# Replacements in a nanobody modelled against a UspA domain protein

The target is a UspA domain-containing protein from an unclassified Imperialibacter.

Target sequence: MKTILVPADFTSNTIKVAQEAVQAFECDIRLLFVHAFNMPDSEQDLLFGSYRNENRKYVSPEFLKELEDLKDVFSYKVKNVIVDFFYGTTPMLFSSYLDYYDVSLIVYSSEQSFGDLSANSVDMRTLIRQSECKSVDIDSSAIFQSLSTPFARI

Starting nanobody, numbered sequentially like the target: QVQLQESGGGLVQAGGSLRLSCAASGTIVSIDAMGWYRQAPGKERELVASIIPGGITNYADSVKGRFTISRDNAKNTVYLQMNSLKPEDTAVYYCAVGVMESPLDLSWITYWGQGTQVTVSS

Predicted complex (target, then binder):
Amino acid sequence: MKTILVPADFTSNTIKVAQEAVQAFECDIRLLFVHAFNMPDSEQDLLFGSYRNENRKYVSPEFLKELEDLKDVFSYKVKNVIVDFFYGTTPMLFSSYLDYYDVSLIVYSSEQSFGDLSANSVDMRTLIRQSECKSVDIDSSAIFQSLSTPFARI
Amino acid sequence: QVQLQESGGGLVQAGGSLRLSCAASGTIVSIDAMGWYRQAPGKERELVASIIPGGITNYADSVKGRFTISRDNAKNTVYLQMNSLKPEDTAVYYCAVGVMESPLDLSWITYWGQGTQVTVSS
Repeated sequence: MKTILVPADFTSNTIKVAQEAVQAFECDIRLLFVHAFNMPDSEQDLLFGSYRNENRKYVSPEFLKELEDLKDVFSYKVKNVIVDFFYGTTPMLFSSYLDYYDVSLIVYSSEQSFGDLSANSVDMRTLIRQSECKSVDIDSSAIFQSLSTPFARI
Repeated sequence: QVQLQESGGGLVQAGGSLRLSCAASGTIVSIDAMGWYRQAPGKERELVASIIPGGITNYADSVKGRFTISRDNAKNTVYLQMNSLKPEDTAVYYCAVGVMESPLDLSWITYWGQGTQVTVSS
């Protein structure tokens, strides 16, 4: 099973990116949708999740319904879907997060804007560029689709 | 349902060291924050240290520079290395773990260990 990270702005554009990722693979997939935020100011909030509960408001019921529909359409391949938040701004923290989920590939769109969601949002494009994890920009991926990506062989 | 198994406490002389461990098992989608609280006799429970999946750590001011928290994500285990122990560190230490049990509900539930006695003699 391959874990694919999709940076999320929690719009239908996120769903489009996820569909492109699913269609590029022949193996079983886990989709991990992630939005990045700055660290919360209060250190005592980390274990009781109050900061996570505040950020849940950015994930609409409509978006979650679209995710469930995506999973249902591709249920023969998409075995798991997770929505999560990453709290950090550095490549080292992001690398540790990717290792935790055993992320094989990051699939994103250069048309996504993450800063509009919250003043506390982190632009994940910077984290992705500094990451050693493989990534594909769907807006430029047409060049590579005819060449059979390494992920298609799996 | 998640279960926490704590170990590593005991009696130690001032200036000594102990290492606590806490392993989470059960129905787990993912683990977020893991950490340690402590409660001394006659005092309220207080945060000692916490760590999130990204590796960011948080320490109480009273333990900074002496205690180190770490996690092994493959084993769902958190560790607290306690060095330069003082009599004021005497307490019951409780492991706490934030768990996502439902992947699309974004619900995080905190589970608590039974507690581990740490006693530091002068």

None of these binders has been made or assayed, and all structures and binding effects are predictions.

1. The starting nanobody is the first template, the design a mutant must beat. What follows from Gly35 to Ala in CDR1 with Asn58 to Tyr in CDR2? The rank is essentially unchanged, so the template stays. Ala35, like the glycine, only grazes target Leu47. Asn58 rests against target Glu43 and hydrogen-bonds to its backbone, while Tyr58 finds no lasting partner, which suggests that this contact is dispensable.

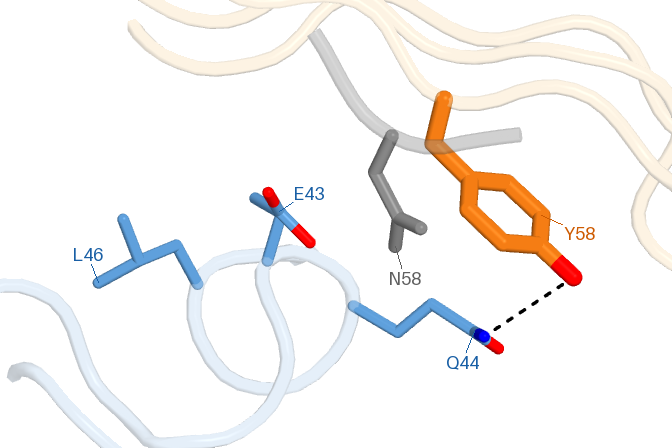
Asn58 to Tyr near target Glu43, Gln44 and Leu46, with the old side chain gray, the new one orange and target residues blue. In every panel, a dashed line is a polar contact in that particular model; some don't hold up in repeat predictions, and the text doesn't count them.

2. How does a mutant with Ile56 to Leu in CDR2 and Gly98 to Ser in CDR3 fare? It ranks higher and becomes the template. Leu56 keeps the isoleucine's contact with target Met39 but gives up Leu93. Ser98 brushes target Leu47, where glycine had no stable contact, and binder Leu106 gains target Leu64. Serine may steady the loop, being less flexible than glycine, but neither replacement can be credited alone.

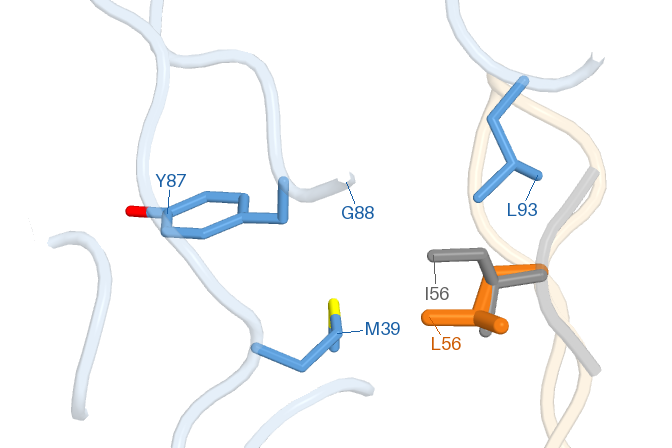
Ile56 to Leu, with target Met39, Tyr87 and Leu93.

3. What is the effect of Leu56 to Tyr together with Ser107 to Gly in CDR3? Predicted binding is about the same, and neither is kept. The larger ring at 56 adds target Leu46 to the Met39 contact. Gly107 loses the serine's hydrogen bond to target Arg56, and binder Asn58 comes off target Glu43. These changes may cancel, or each may matter little.

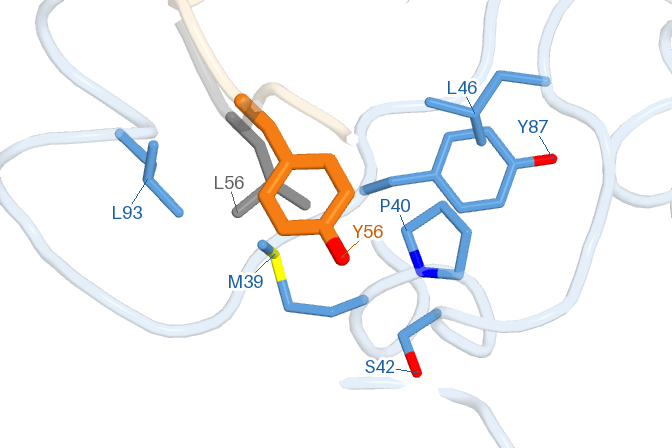
Leu56 to Tyr, with target Met39, Leu46 and Leu93.

4. How does Ile31 to Glu in CDR1 affect the design? The mutant ranks far lower and is discarded. Ile31 hydrogen-bonds to target Tyr100 through its backbone, whereas the mutant cannot be placed on the target with confidence. Glutamate has the same backbone groups, so that bond does not explain the result. Possibly the hydrophobic side chain supports the loop in a way that a charged one cannot.

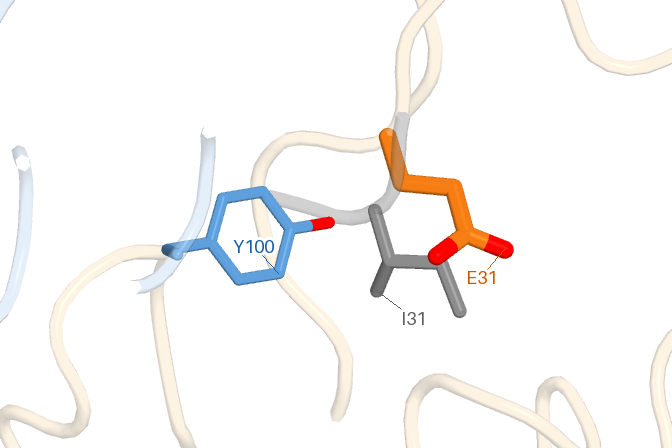
Ile31 to Glu, with target Tyr100.

5. What happens when Pro53 in CDR2 changes to Ile? Predicted affinity increases, and this mutant is the new template. Proline lies against target Tyr100 only, while isoleucine reaches both Tyr97 and Tyr100. These tyrosines sit about a turn apart on one helix, and a branched hydrocarbon side chain plausibly covers more of their aromatic surface.

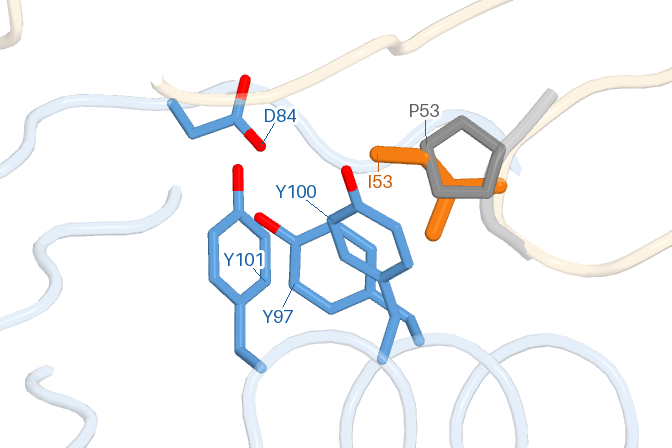
Pro53 to Ile, with target Tyr97, Tyr100 and Tyr101.

6. Where does Leu104 to Ile in CDR3 leave the design? It ranks level with the template, which is retained. Both isomers sit against Val81 on a target strand. Nearby, binder Leu106 trades target Leu64 for Phe85, one nonpolar partner for another. Either branching pattern seems to suit position 104.

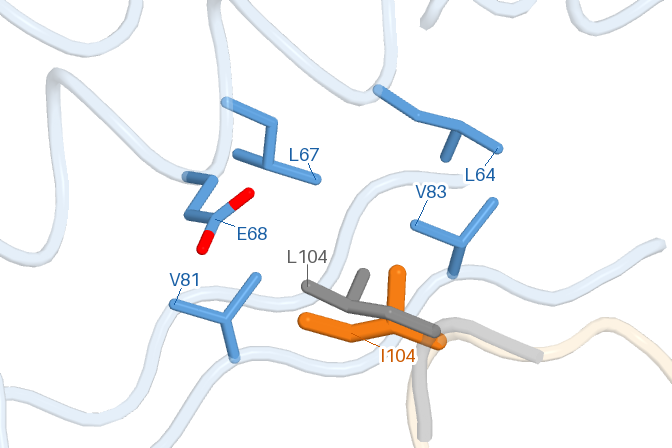
Leu104 to Ile, with target Leu64, Glu68 and Val81.

7. What comes of changing Leu56 back to Ile? Predicted affinity holds steady, so Leu56 stays. Isoleucine touches target Leu93 as well as Met39, and binder Ala96 gains target Leu47, but binder Leu106 loses target Leu64. The tie hints that Ser98 contributed to the gain in mutant 2, although the template has changed since then.

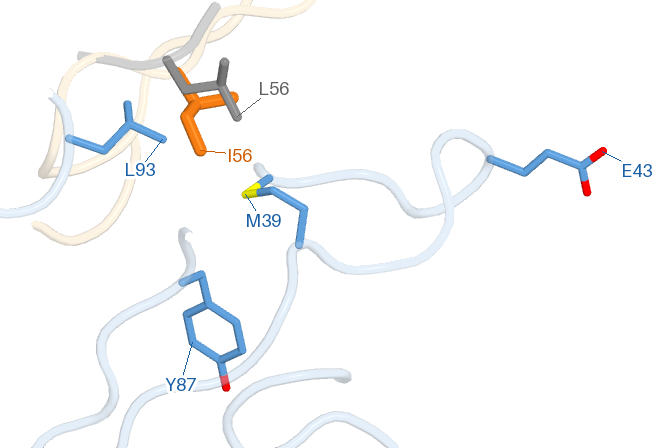
Leu56 to Ile, with target Met39 and Leu93.

8. How does Asn58 to Met combine with Val97 to Glu at the base of CDR3? The mutant ranks far worse and is dropped. Asn58 touches target Glu43 and Val97 has no regular target partner, but the mutant yields no reliable complex to compare. Position 58 has already accepted tyrosine, so suspicion falls on Glu97, whose charge might disturb the nanobody's own packing. This pair cannot settle the matter.

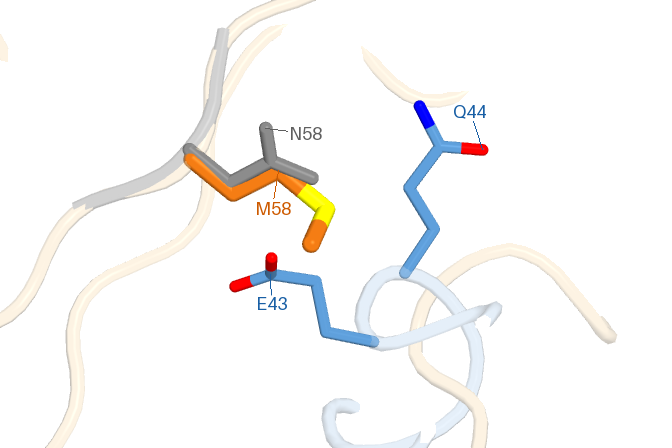
Asn58 to Met, drawn on the template's pose with target Glu43 and Gln44.

9. What does Leu56 to Ile do alongside Leu104 to Pro? Predicted binding is much weaker, and the template stands. Ile56 again touches target Met39 and Leu93, an exchange that was neutral alone, so proline is the likely cause. It merely skims target Val81 and its surroundings, where leucine was seated against Val81. Binder Pro103 also loses its backbone hydrogen bond to target Val83, and binder Leu106 leaves target Leu64. Two consecutive prolines may force the loop into a less suitable shape.

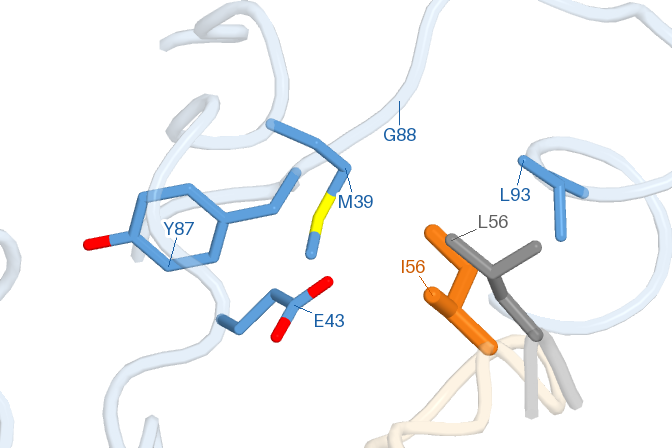
Leu56 to Ile, with target Met39, Tyr87 and Leu93.

10. What if Ile53 to Pro accompanies Leu56 to Ile? This mutant is predicted to bind more weakly and is set aside. Pro53 keeps target Tyr100 but loses Tyr97, while Ile56 regains target Leu93. In CDR3, Leu104 picks up target Glu68, but Met100 loses target Asp84 and Pro103 loses its bond to target Val83. Since Ile56 alone was neutral, the decline points to position 53, in agreement with mutant 5.

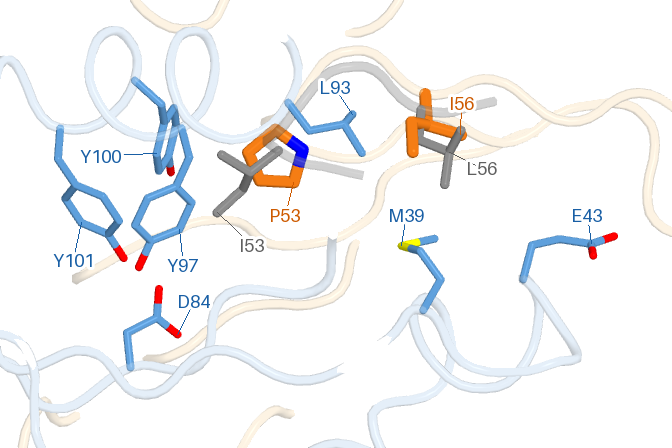
Ile53 to Pro and Leu56 to Ile, with target Met39, Leu93, Tyr97 and Tyr100.

11. How does Ile53 to Pro fare with Pro103 to Ala in CDR3? Predicted affinity decreases sharply, so both are rejected. Pro53 again loses target Tyr97, and binder Met100 loses target Asp84. Pro103 lies against target Ile82 and bonds backbone to backbone with Val83, whereas alanine only brushes that strand. The drop is larger than in mutant 10, suggesting that alanine adds a cost, at least in combination with Pro53.

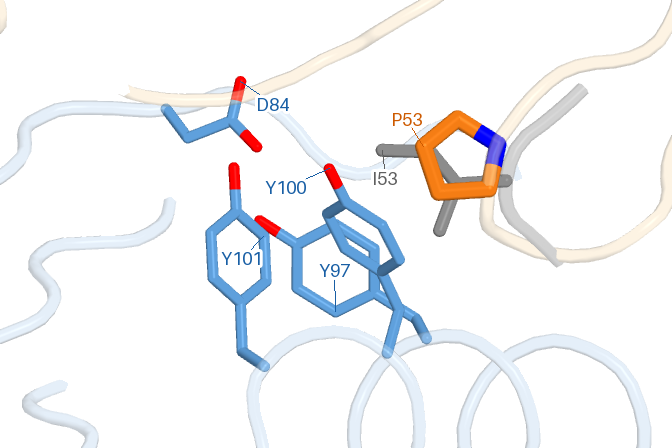
Ile53 to Pro, with target Asp84, Tyr97 and Tyr100.

12. What is the result of Ser30 to Tyr in CDR1? The design ranks much lower, and serine stays. Ser30 nestles against target Tyr100 and Tyr101 and hydrogen-bonds to the latter. Tyrosine touches both, plus target Asp84 and Tyr97, but loses the hydrogen bond. Binder Met100 also comes off target Ile82 and Asp84, and binder Leu106 off target Leu64. The ring may crowd a site suited to a small polar residue, gaining its own contacts at the expense of CDR3.

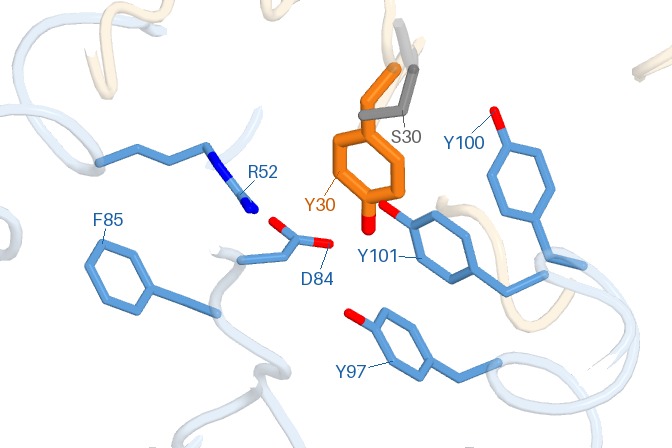
Ser30 to Tyr, with target Asp84, Tyr97, Tyr100 and Tyr101.

13. What follows from Ile52 to Ala in CDR2 with Met100 to Trp in CDR3? Predicted binding is weaker, leaving the template in place. Ala52 loses target Met39 and only grazes Leu46, while Trp100 keeps target Ile82 but loses Asp84. Binder Ser50 shifts from target Leu47 to Leu46, and binder Tyr37 and Asp32 lose their packing with target Leu47 and Arg52, respectively. Lost bulk at 52 or an awkward ring at 100 could each be responsible.

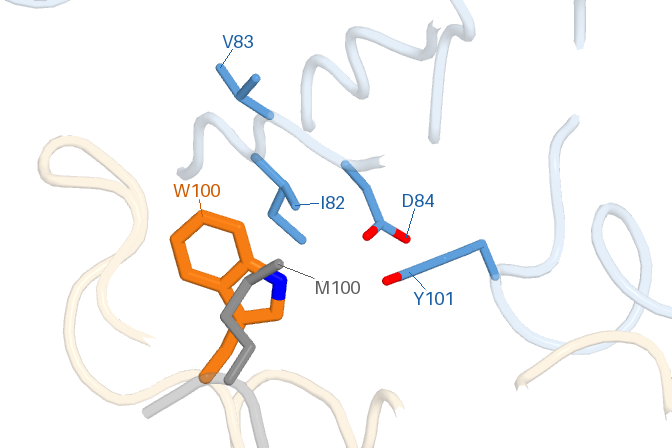
Met100 to Trp, with target Ile82, Asp84 and Tyr101.

14. How does the design respond to Asp32 to Tyr in CDR1 plus Pro103 to Ser? Its rank hardly moves, and neither replacement is adopted. Tyr32 gives up the salt bridge to target Arg52 but still lies against it and adds Tyr87. Ser103 preserves proline's contacts with target Ile82 and Val83 and hydrogen-bonds to the Val81 backbone. Binder Ser98 gains a hydrogen bond to target Arg52. The new contacts may offset the lost charge pair.

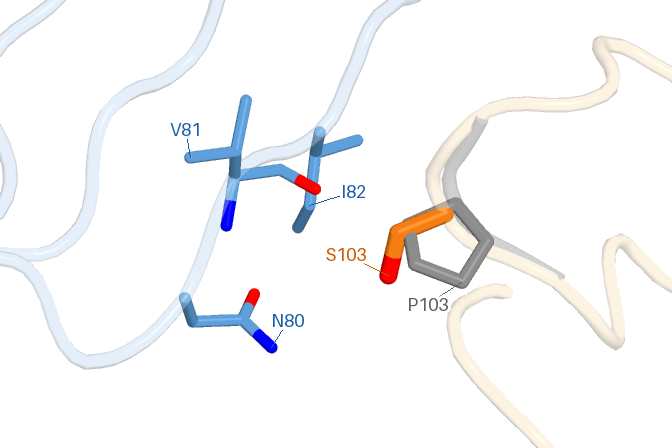
Pro103 to Ser, with target Asn80, Val81 and Ile82.

15. What does Asn58 to Lys do? Predicted binding is essentially unchanged, so asparagine remains. In place of simple packing against target Glu43, lysine hydrogen-bonds to the backbones of Glu43 and Gln44, and binder Leu104 gains target Glu68. Such bonds may do little more than replace bonds to water, consistent with the tolerance of position 58 in mutant 1.

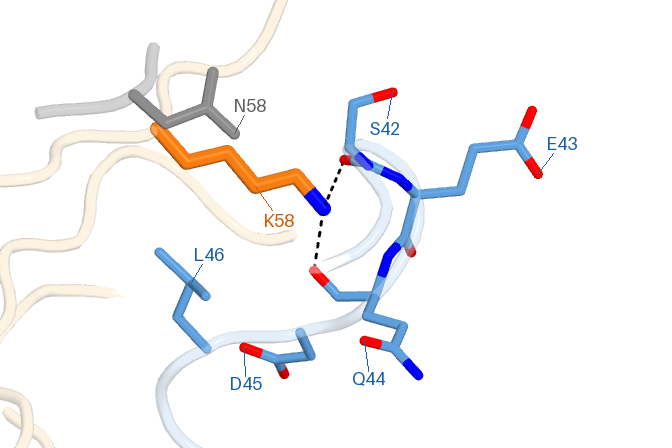
Asn58 to Lys, with target Glu43, Gln44 and Asp45.

16. What happens with Ile52 to Met and Gly54 to Gln, both in CDR2? The mutant is predicted to bind more tightly and becomes the template. Met52 exchanges target Met39 for Leu46 and Tyr87. Gly54 offered only a backbone hydrogen bond to target Ser96, whereas Gln54 lies against Phe86, Leu93 and Tyr97 and hydrogen-bonds to the Tyr87 backbone. The two long, flexible side chains appear to fill space between the target's strand and helices, though their separate contributions are unknown.

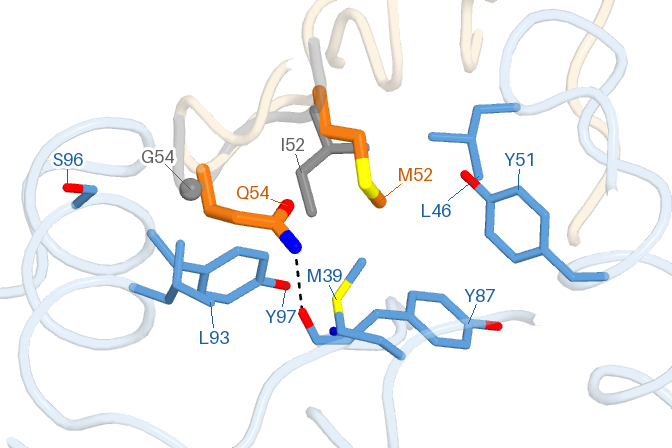
Ile52 to Met and Gly54 to Gln, with target Leu46, Tyr87, Leu93 and Tyr97.

17. Where does Ser30 to Ile put the design? It ranks far below the template and is not kept. Isoleucine still touches target Tyr101 but has no hydroxyl to bond with it, and it loses Tyr100. Binder Met100 comes off target Ile82 and Asp84, and binder Pro103 off Ile82. As with tyrosine, a larger residue at 30 seems both to cost the hydrogen bond and to displace CDR3.

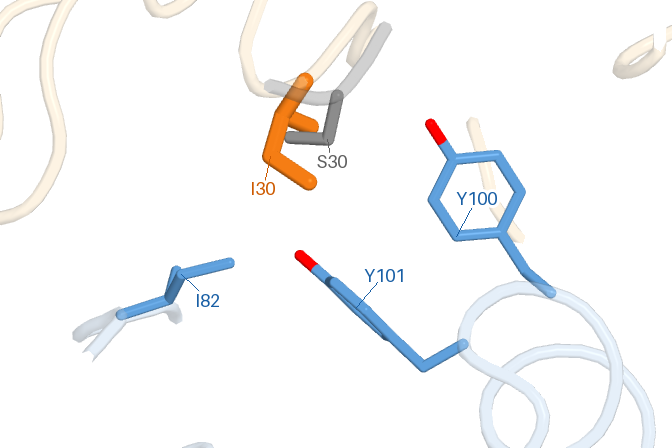
Ser30 to Ile, with target Ile82, Tyr100 and Tyr101.

18. What is the effect of Pro103 to Ser on its own? The mutant ranks about the same, and proline is retained. This time serine only skims target Asn80, Val81 and Ile82, without proline's firm Ile82 contact or its backbone bond to Val83. The contacts do not explain the tie, and they caution against attributing the declines of mutants 9 to 11 to that bond alone.

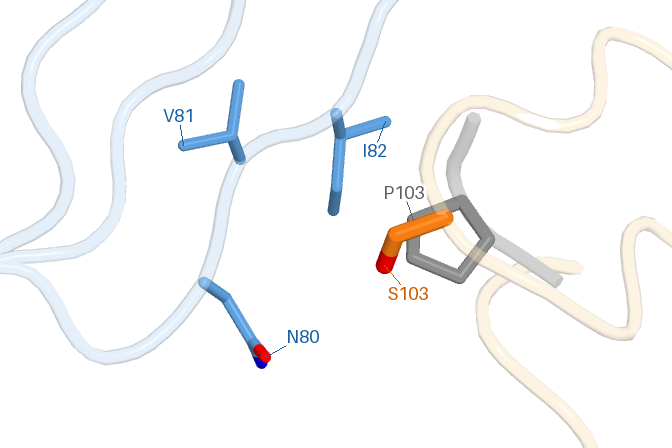
Pro103 to Ser, with target Asn80, Val81 and Ile82.

The best design is mutant 16, which carries Ile52 to Met, Pro53 to Ile, Gly54 to Gln, Ile56 to Leu and Gly98 to Ser. It ranks far above the starting nanobody, and its interface is predicted with confidence.

Final sequence: QVQLQESGGGLVQAGGSLRLSCAASGTIVSIDAMGWYRQAPGKERELVASIMIQGLTNYADSVKGRFTISRDNAKNTVYLQMNSLKPEDTAVYYCAVSVMESPLDLSWITYWGQGTQVTVSS

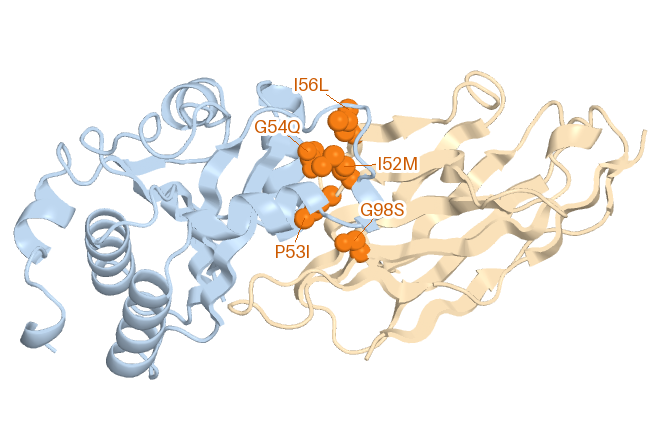
The whole final complex, with the target pale blue, the binder pale orange and side chains that differ from the start as orange spheres.

For this target, the predictions favor a CDR2 that covers the aromatic and aliphatic surface around target Tyr87, Leu93, Tyr97 and Tyr100. That means branched, hydrophobic Ile53, with the long side chains of Met52 and Gln54 as a pair. In CDR1 they favor small, polar Ser30 bonded to target Tyr101, and hydrophobic Ile31. In CDR3, Met100, Pro103, Leu106 and an aliphatic Leu or Ile at 104 meet the target strand from Val81 to Asp84. Framework Tyr37 and Trp112 cover the target's Leu47 and Phe48 patch, although neither was varied.

There appears to be latitude at binder position 56 (Leu, Ile or Tyr), at 58 (Asn, Tyr or Lys) and for serine at 103. The predictions argue against bulk at 30, glutamate at 31 and proline at 53 or 104. Glu97, Ala103, Ala52 and Trp100 also call for caution, though each appears only alongside another replacement.